# Substitutions in a nanobody designed against ribosomal protein L22

The target, 60S ribosomal protein L22 from Candidatus Bathyarchaeota: MEITVDASELKDEGKEVIQGLADFMKEKTRAEVTNESNKVKVKGETITVTKKYLRVLVKKYLHKAELKEYYRVISGDEDTLKIKERKIEED

The starting nanobody: EVQLVESGGGLVQTGGSLRLSCTASGSLSSLDIMGWYRQVPGTQYELVAGITSTGTTTYEDSVKGRFTISRDNAKNTLYLQMNSLKPEDTGMYYCAGHNKRIQNISWGQGTQVTVSS

A model of the two together, with the target as the first chain:
Amino acid sequence: MEITVDASELKDEGKEVIQGLADFMKEKTRAEVTNESNKVKVKGETITVTKKYLRVLVKKYLHKAELKEYYRVISGDEDTLKIKERKIEED
Amino acid sequence: EVQLVESGGGLVQTGGSLRLSCTASGSLSSLDIMGWYRQVPGTQYELVAGITSTGTTTYEDSVKGRFTISRDNAKNTLYLQMNSLKPEDTGMYYCAGHNKRIQNISWGQGTQVTVSS
Repeated sequence: MEITVDASELKDEGKEVIQGLADFMKEKTRAEVTNESNKVKVKGETITVTKKYLRVLVKKYLHKAELKEYYRVISGDEDTLKIKERKIEED
Repeated sequence: EVQLVESGGGLVQTGGSLRLSCTASGSLSSLDIMGWYRQVPGTQYELVAGITSTGTTTYEDSVKGRFTISRDNAKNTLYLQMNSLKPEDTGMYYCAGHNKRIQNISWGQGTQVTVSS
């Protein structure tokens, strides 16, 4: 199972922020995690590699990085999650 | 939150058997899927066997017919019976459980299995 977290909209926050996401997801899932072109790919077995669980992990990371007010997590195409910048009055 | 503790690892000769146990600090009913992972340090974790709360099992191809996963809800314990062990089965074995309500994975500390030729 491979799920991609598209972190392209985080690029202005810095490479360290996106690598921090990748490291956090690797720690929590014990899966193979790569970060290429601002896309964090998580490959592993379905116990830890599911869209529901990874969405929770991304949300937790954004909170830890103090970015929760500026970004949200949405579903993309099949097996993809996207981190999107929040707009004014987007609640 | 459920704590998981593994036991039953050890040193065994090729062709031997071991039974791993994973005891939970709370009810297994909170875990919709459980499994055994293994790792040789410096390598990827590999899911060896999984079992759902309804009893559906899955196995990695290299262990099919040799390993059997089971759970005993009354004892809050997950088992892995490992028969016909091979040197390539050597590794640290971890118990894992997923709670679908809170989307959390519980991991054990691991138990070493070493299979000598």

Residues are numbered sequentially along each chain, not by an antibody scheme. All structures were models, and whether a substitution strengthened, weakened or maintained binding was computed rather than measured.

The site comprised a target loop running from Glu45 to Thr50, a helix carrying Lys52, Tyr53 and Val56, and a neighbouring stretch around Arg30. At the start, the nanobody's Ile33 in CDR1 and framework Tyr37 and Leu47 gathered around target Ile47, with Leu47 also reaching target Glu45. From CDR3, Gln103 lay along the helix and Ile105 met target Ile47, Thr48 and Tyr53. Framework Tyr45 and Trp107 rested against target Arg30.

Each variant was compared with its parent, the best design up to that point. Substitutions always refer to the nanobody.

## Gly35Asn

Gly35Asn, in CDR1, was expected to leave affinity about the same. Like the glycine, asparagine only grazed target Ile47. Nanobody Tyr37 gained a hydrogen bond to the backbone of that residue, while Gln103 lost its bond to the backbone of target Tyr53. These and other shifts may have cancelled out, and the parent was kept.

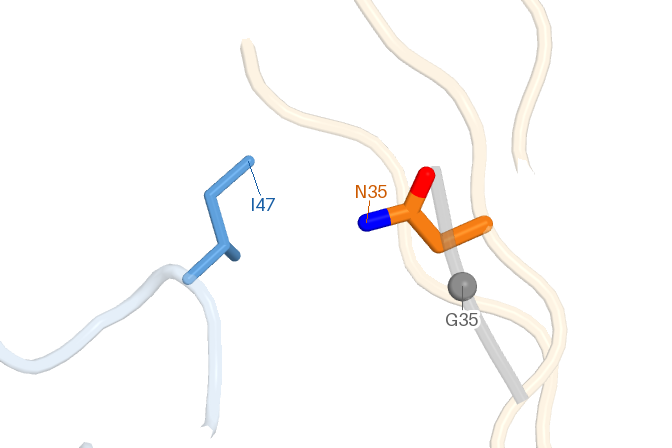
Gly35Asn beside target Ile47, with the old residue in gray, the new side chain in orange and the target in blue. These views use one predicted model apiece and draw its polar contacts as dashes; the text goes by what most predictions agree on, which may be fewer bonds.

## Lys100Phe

Lys100Phe, in CDR3, was expected to enhance affinity and became the parent. Neither side chain made lasting contact with the target. Nearby, however, nanobody His98 now hydrogen-bonded to the backbone of target Ile47 and lay against Tyr53, while nanobody Ile105 lost its contact with Ile47. The benefit was probably indirect, arising from how CDR3 settled.

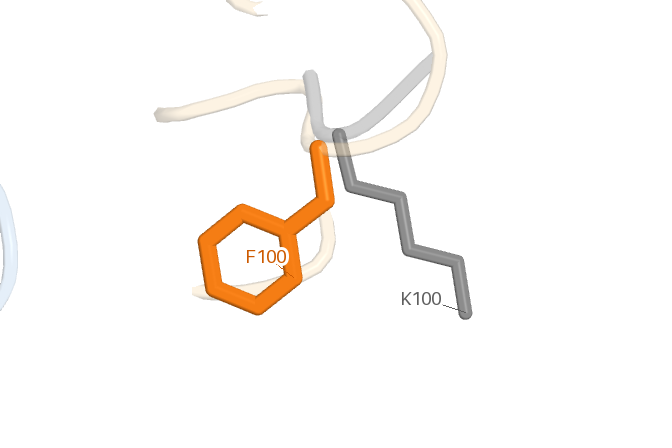
Lys100Phe, with no target residue close enough to be drawn.

## His98Met

A reduction in affinity was expected from His98Met, also in CDR3. Methionine still leaned on target Tyr53, but the hydrogen bond to the Ile47 backbone disappeared. Its thioether is a poor replacement for a polar imidazole, which suggested that nonpolar contact alone was insufficient here.

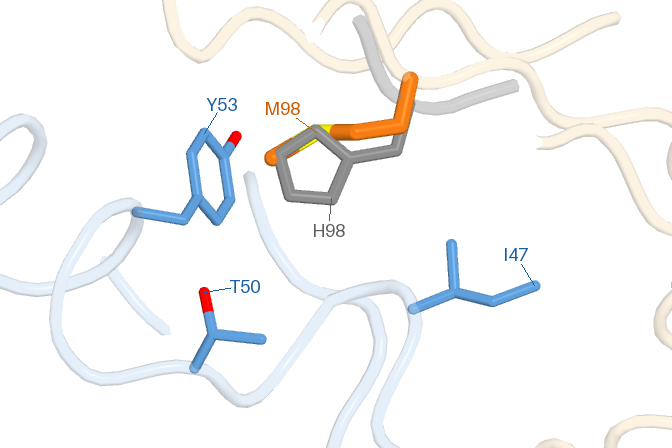
His98Met with target Ile47, Thr50 and Tyr53.

## Ile105Thr

Ile105Thr was expected to reduce affinity sharply. The CDR3 isoleucine had nestled against target Thr48 and Tyr53, whereas the variant yielded no reliable model of the complex. Threonine keeps the β-branch but adds a hydroxyl, which may have been costly to bury beside the aromatic ring.

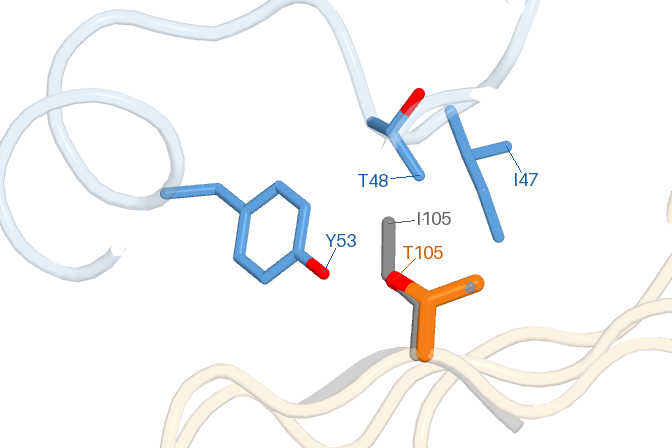
Ile105Thr with target Ile47, Thr48 and Tyr53.

## Gln103Leu

With Gln103Leu, expected affinity fell steeply. Glutamine had spanned target Lys52, Tyr53 and Val56 and hydrogen-bonded to the Tyr53 backbone, but the leucine variant could not be placed with confidence. Both reach and polarity may have mattered, since the Gly35Asn variant had lost that hydrogen bond without an overall penalty.

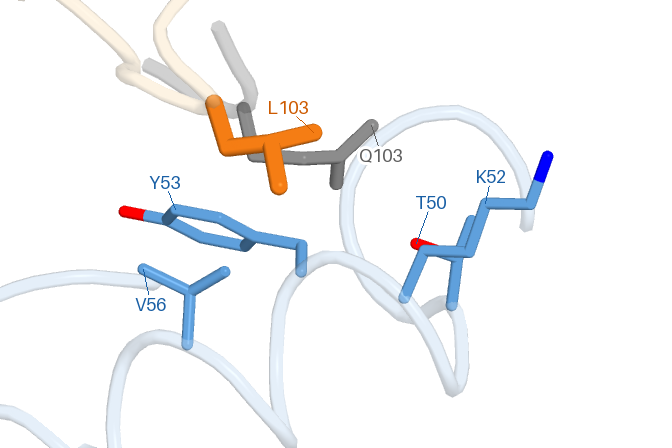
Gln103Leu with target Thr50, Lys52, Tyr53 and Val56.

## His98Arg

His98Arg was expected to reduce affinity greatly. No dependable binding mode replaced the histidine's contacts with target Ile47 and Tyr53. Arginine donates hydrogen bonds readily, but its length and positive charge may have suited this spot near target Lys52 poorly.

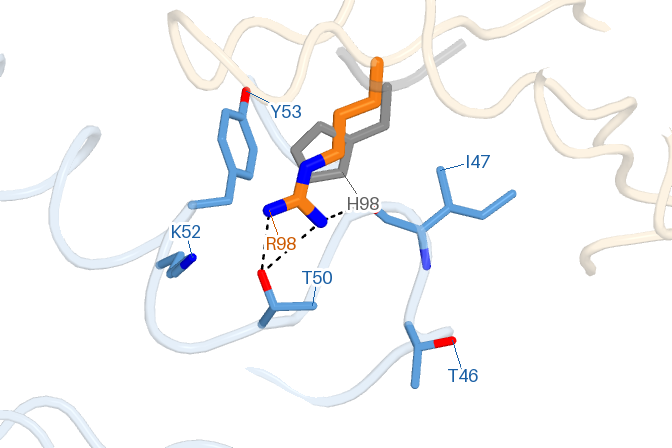
His98Arg with target Thr46, Ile47, Thr50, Lys52 and Tyr53.

## Ile33Thr

Little change in affinity was expected for Ile33Thr, and the parent stayed. Isoleucine had sat firmly against target Ile47, which the smaller threonine merely brushed. That hydrophobic contact therefore seemed to contribute little on balance.

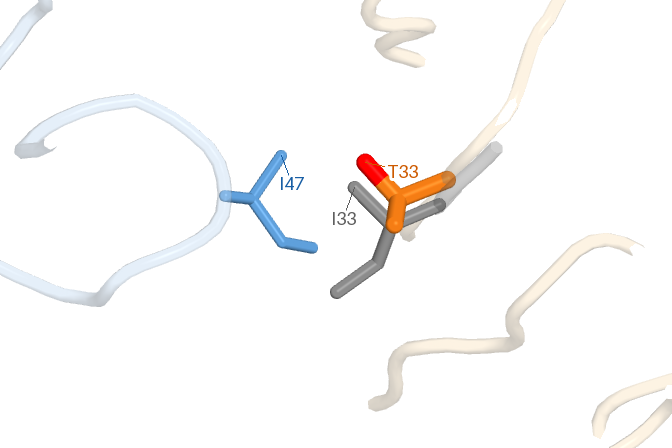
Ile33Thr beside target Ile47.

## Ile33Leu

Ile33Leu was expected to reduce affinity. Leucine met target Ile47 just as isoleucine had, so the contacts did not explain the loss. Moving the branch one carbon outward may have made the fit less comfortable.

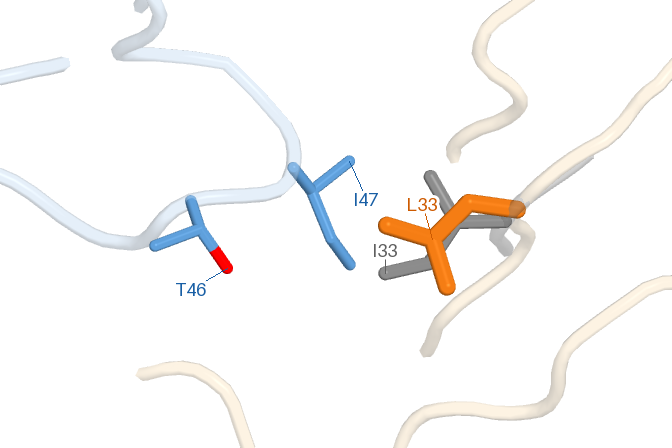
Ile33Leu with target Thr46 and Ile47.

## His98Leu

A large drop in expected affinity followed His98Leu, and the model no longer settled on a convincing complex. Leucine offers neither a flat ring for target Tyr53 nor a polar group for the Ile47 backbone. Taken with methionine and arginine, this suggested that histidine's compact shape and hydrogen bonding were needed together.

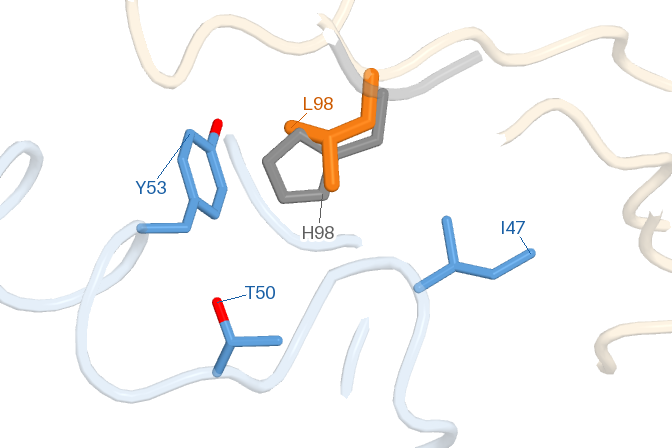
His98Leu with target Ile47, Thr50 and Tyr53.

## Ile105Val

Ile105Val was expected to enhance affinity, and it joined Phe100 in the parent. Valine retained the contacts with target Thr48 and Tyr53, so no new interaction accounted for the gain. It is nearly the same shape as threonine, and their opposite outcomes pointed to a preference for a small, wholly nonpolar side chain.

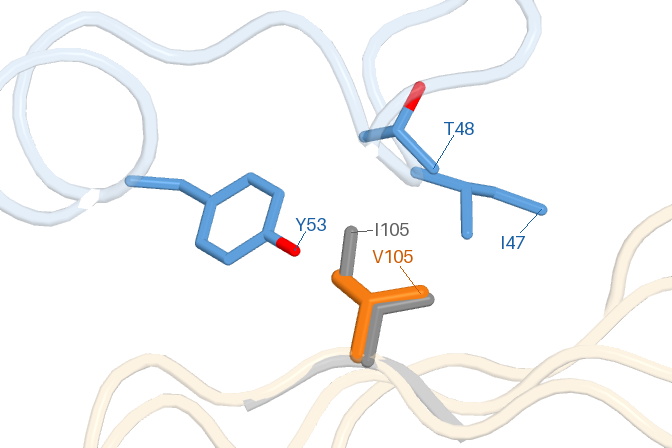
Ile105Val with target Ile47, Thr48 and Tyr53.

## Asn104Ser

Asn104Ser was expected to preserve affinity and was not carried forward. Both residues only skimmed target Tyr53, consistent with a peripheral role for this CDR3 position. Nanobody Trp107 lost contact with target Thr48 at no evident cost.

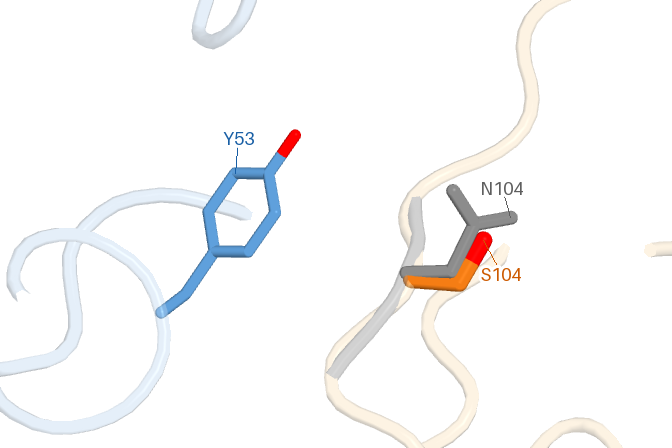
Asn104Ser beside target Tyr53.

## Gly35Ile

Affinity was expected to fall substantially with Gly35Ile. Glycine had lain just within reach of target Ile47, and with isoleucine the binding geometry became uncertain. Crowding was plausible, although the earlier tolerance of asparagine argued against bulk as the whole explanation.

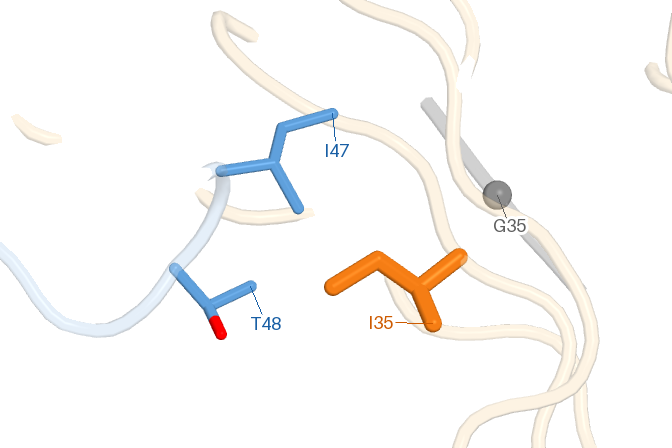
Gly35Ile with target Ile47 and Thr48.

## Ile33Phe

Ile33Phe was expected to reduce affinity markedly, and no trustworthy complex emerged. A rigid ring may have been too broad for the space isoleucine had occupied beside target Ile47. As with leucine, a different hydrophobic shape was unhelpful.

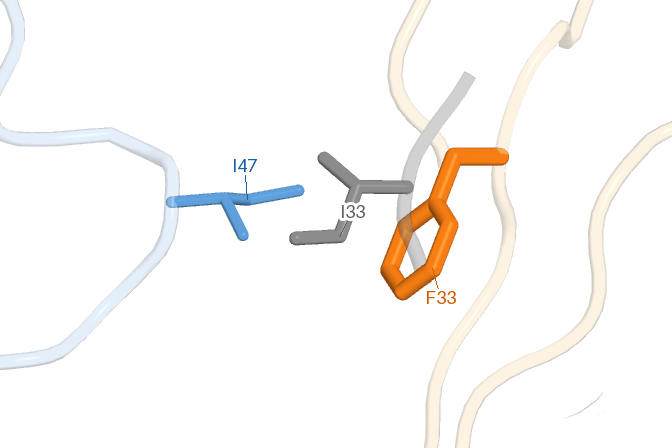
Ile33Phe beside target Ile47.

## Gly35Asp

For Gly35Asp, the expectation was a severe loss of affinity. The glycine's glancing contact with target Ile47 gave way to an unreliable model. A carboxylate next to that nonpolar side chain would probably shed water without finding a compensating partner.

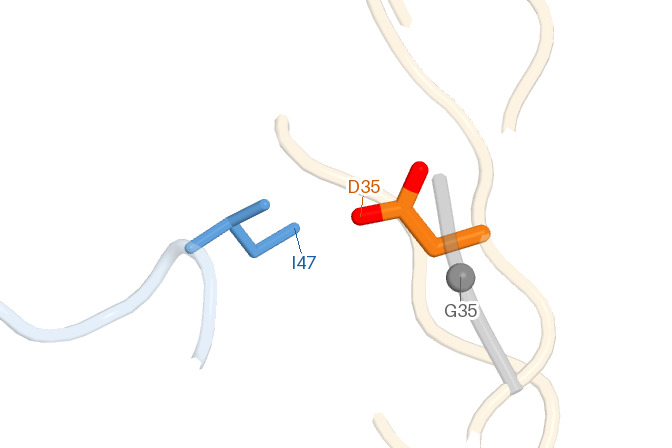
Gly35Asp beside target Ile47.

## Gly35Ser

Gly35Ser was expected to reduce affinity considerably, again leaving the nanobody's placement unresolved. The glycine's light touch on target Ile47 did not explain why so small an addition mattered. Asparagine had been tested before Phe100 and Val105 were in place, so this position may have become less forgiving in the later parent.

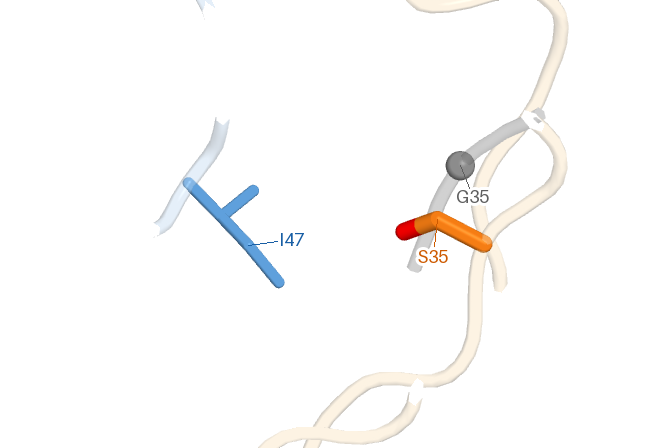
Gly35Ser beside target Ile47.

## Ile33Lys

Enhanced affinity was expected from Ile33Lys, which was carried forward. Lysine kept the contact with target Ile47 and added a hydrogen bond to Thr46, while nanobody His98 also closed against Ile47. A slender, flexible chain with a polar tip could plausibly serve both target residues, as the shorter threonine and the nonpolar leucine and phenylalanine could not.

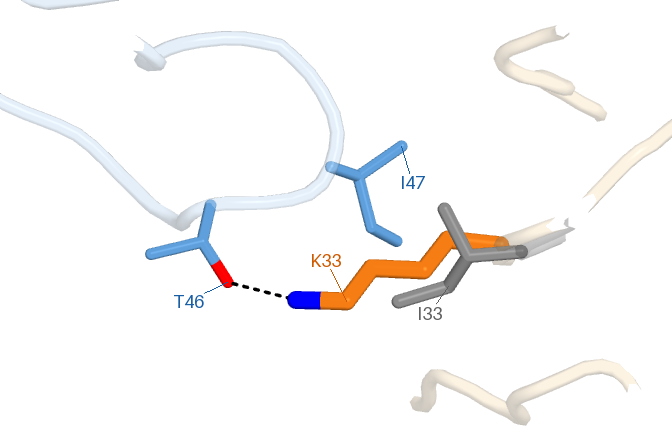
Ile33Lys with target Thr46 and Ile47.

## Gly50Asn

Gly50Asn, in CDR2, was expected to reduce affinity strongly. Glycine had lightly touched target Ile47, but asparagine found no stable partner. Nanobody Lys33 and His98 lost their hydrogen bonds to the target loop, and framework Leu47 lost contact with target Ile47. Nanobody Tyr37 picked up target Thr46 and Ile47, including a backbone hydrogen bond, apparently without compensating. The added side chain seemed to have shifted how the loop was held.

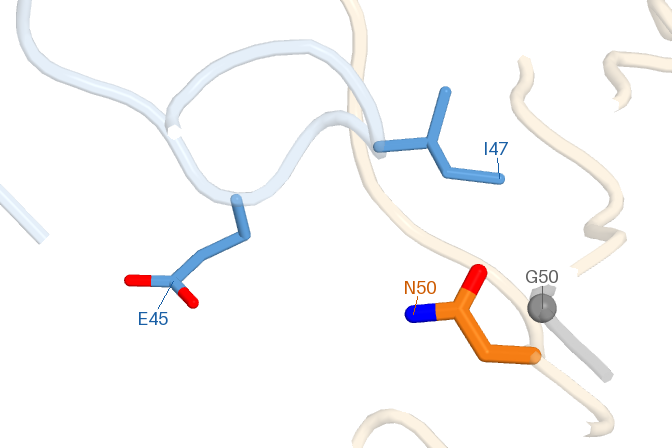
Gly50Asn with target Glu45 and Ile47.

## Ile33Lys/Lys100Phe/Ile105Val

The best design combined these substitutions. It was expected to bind far more strongly than the starting nanobody, and its interface was modelled with confidence.

Its sequence: EVQLVESGGGLVQTGGSLRLSCTASGSLSSLDKMGWYRQVPGTQYELVAGITSTGTTTYEDSVKGRFTISRDNAKNTLYLQMNSLKPEDTGMYYCAGHNFRIQNVSWGQGTQVTVSS

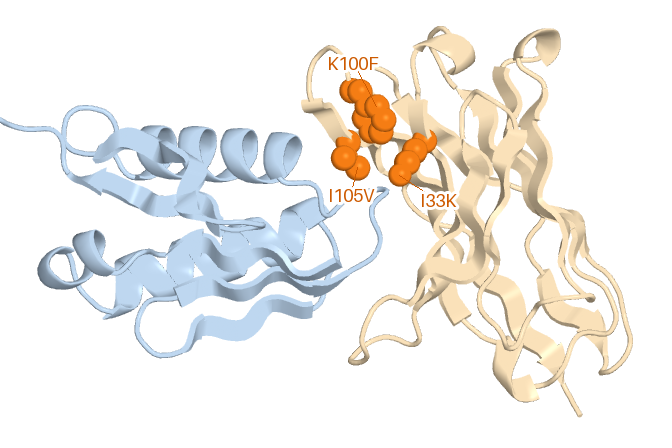
The whole final complex, with the target in pale blue, the nanobody in pale orange and the side chains that differ from the start as orange spheres.

## What this target wants from a binder

The predictions favored enclosing target Ile47 with nonpolar surface while hydrogen-bonding to its loop. Nanobody Lys33 did both, reaching target Thr46 with a long, polar-tipped chain. His98 supplied a compact ring that bonded to the Ile47 backbone and bridged to Tyr53.

Toward the helix, the models favored polar Gln103 along target Lys52, Tyr53 and Val56, and small, nonpolar Val105 against Thr48 and Tyr53. Phe100 appeared to help indirectly, and position 104 tolerated serine. The framework completed the modelled interface, though it was never varied. Leu47 met target Glu45 and Ile47, Tyr45 and Trp107 met Arg30, and Trp107 also touched Thr48 and bonded to the Lys28 backbone.

The predictions argued against leucine or phenylalanine at nanobody position 33, replacing His98 or Gln103, and a hydroxyl at 105. They favored keeping glycine at 35 and 50, where added side chains near target Ile47 brought no gain and usually a large expected loss of affinity.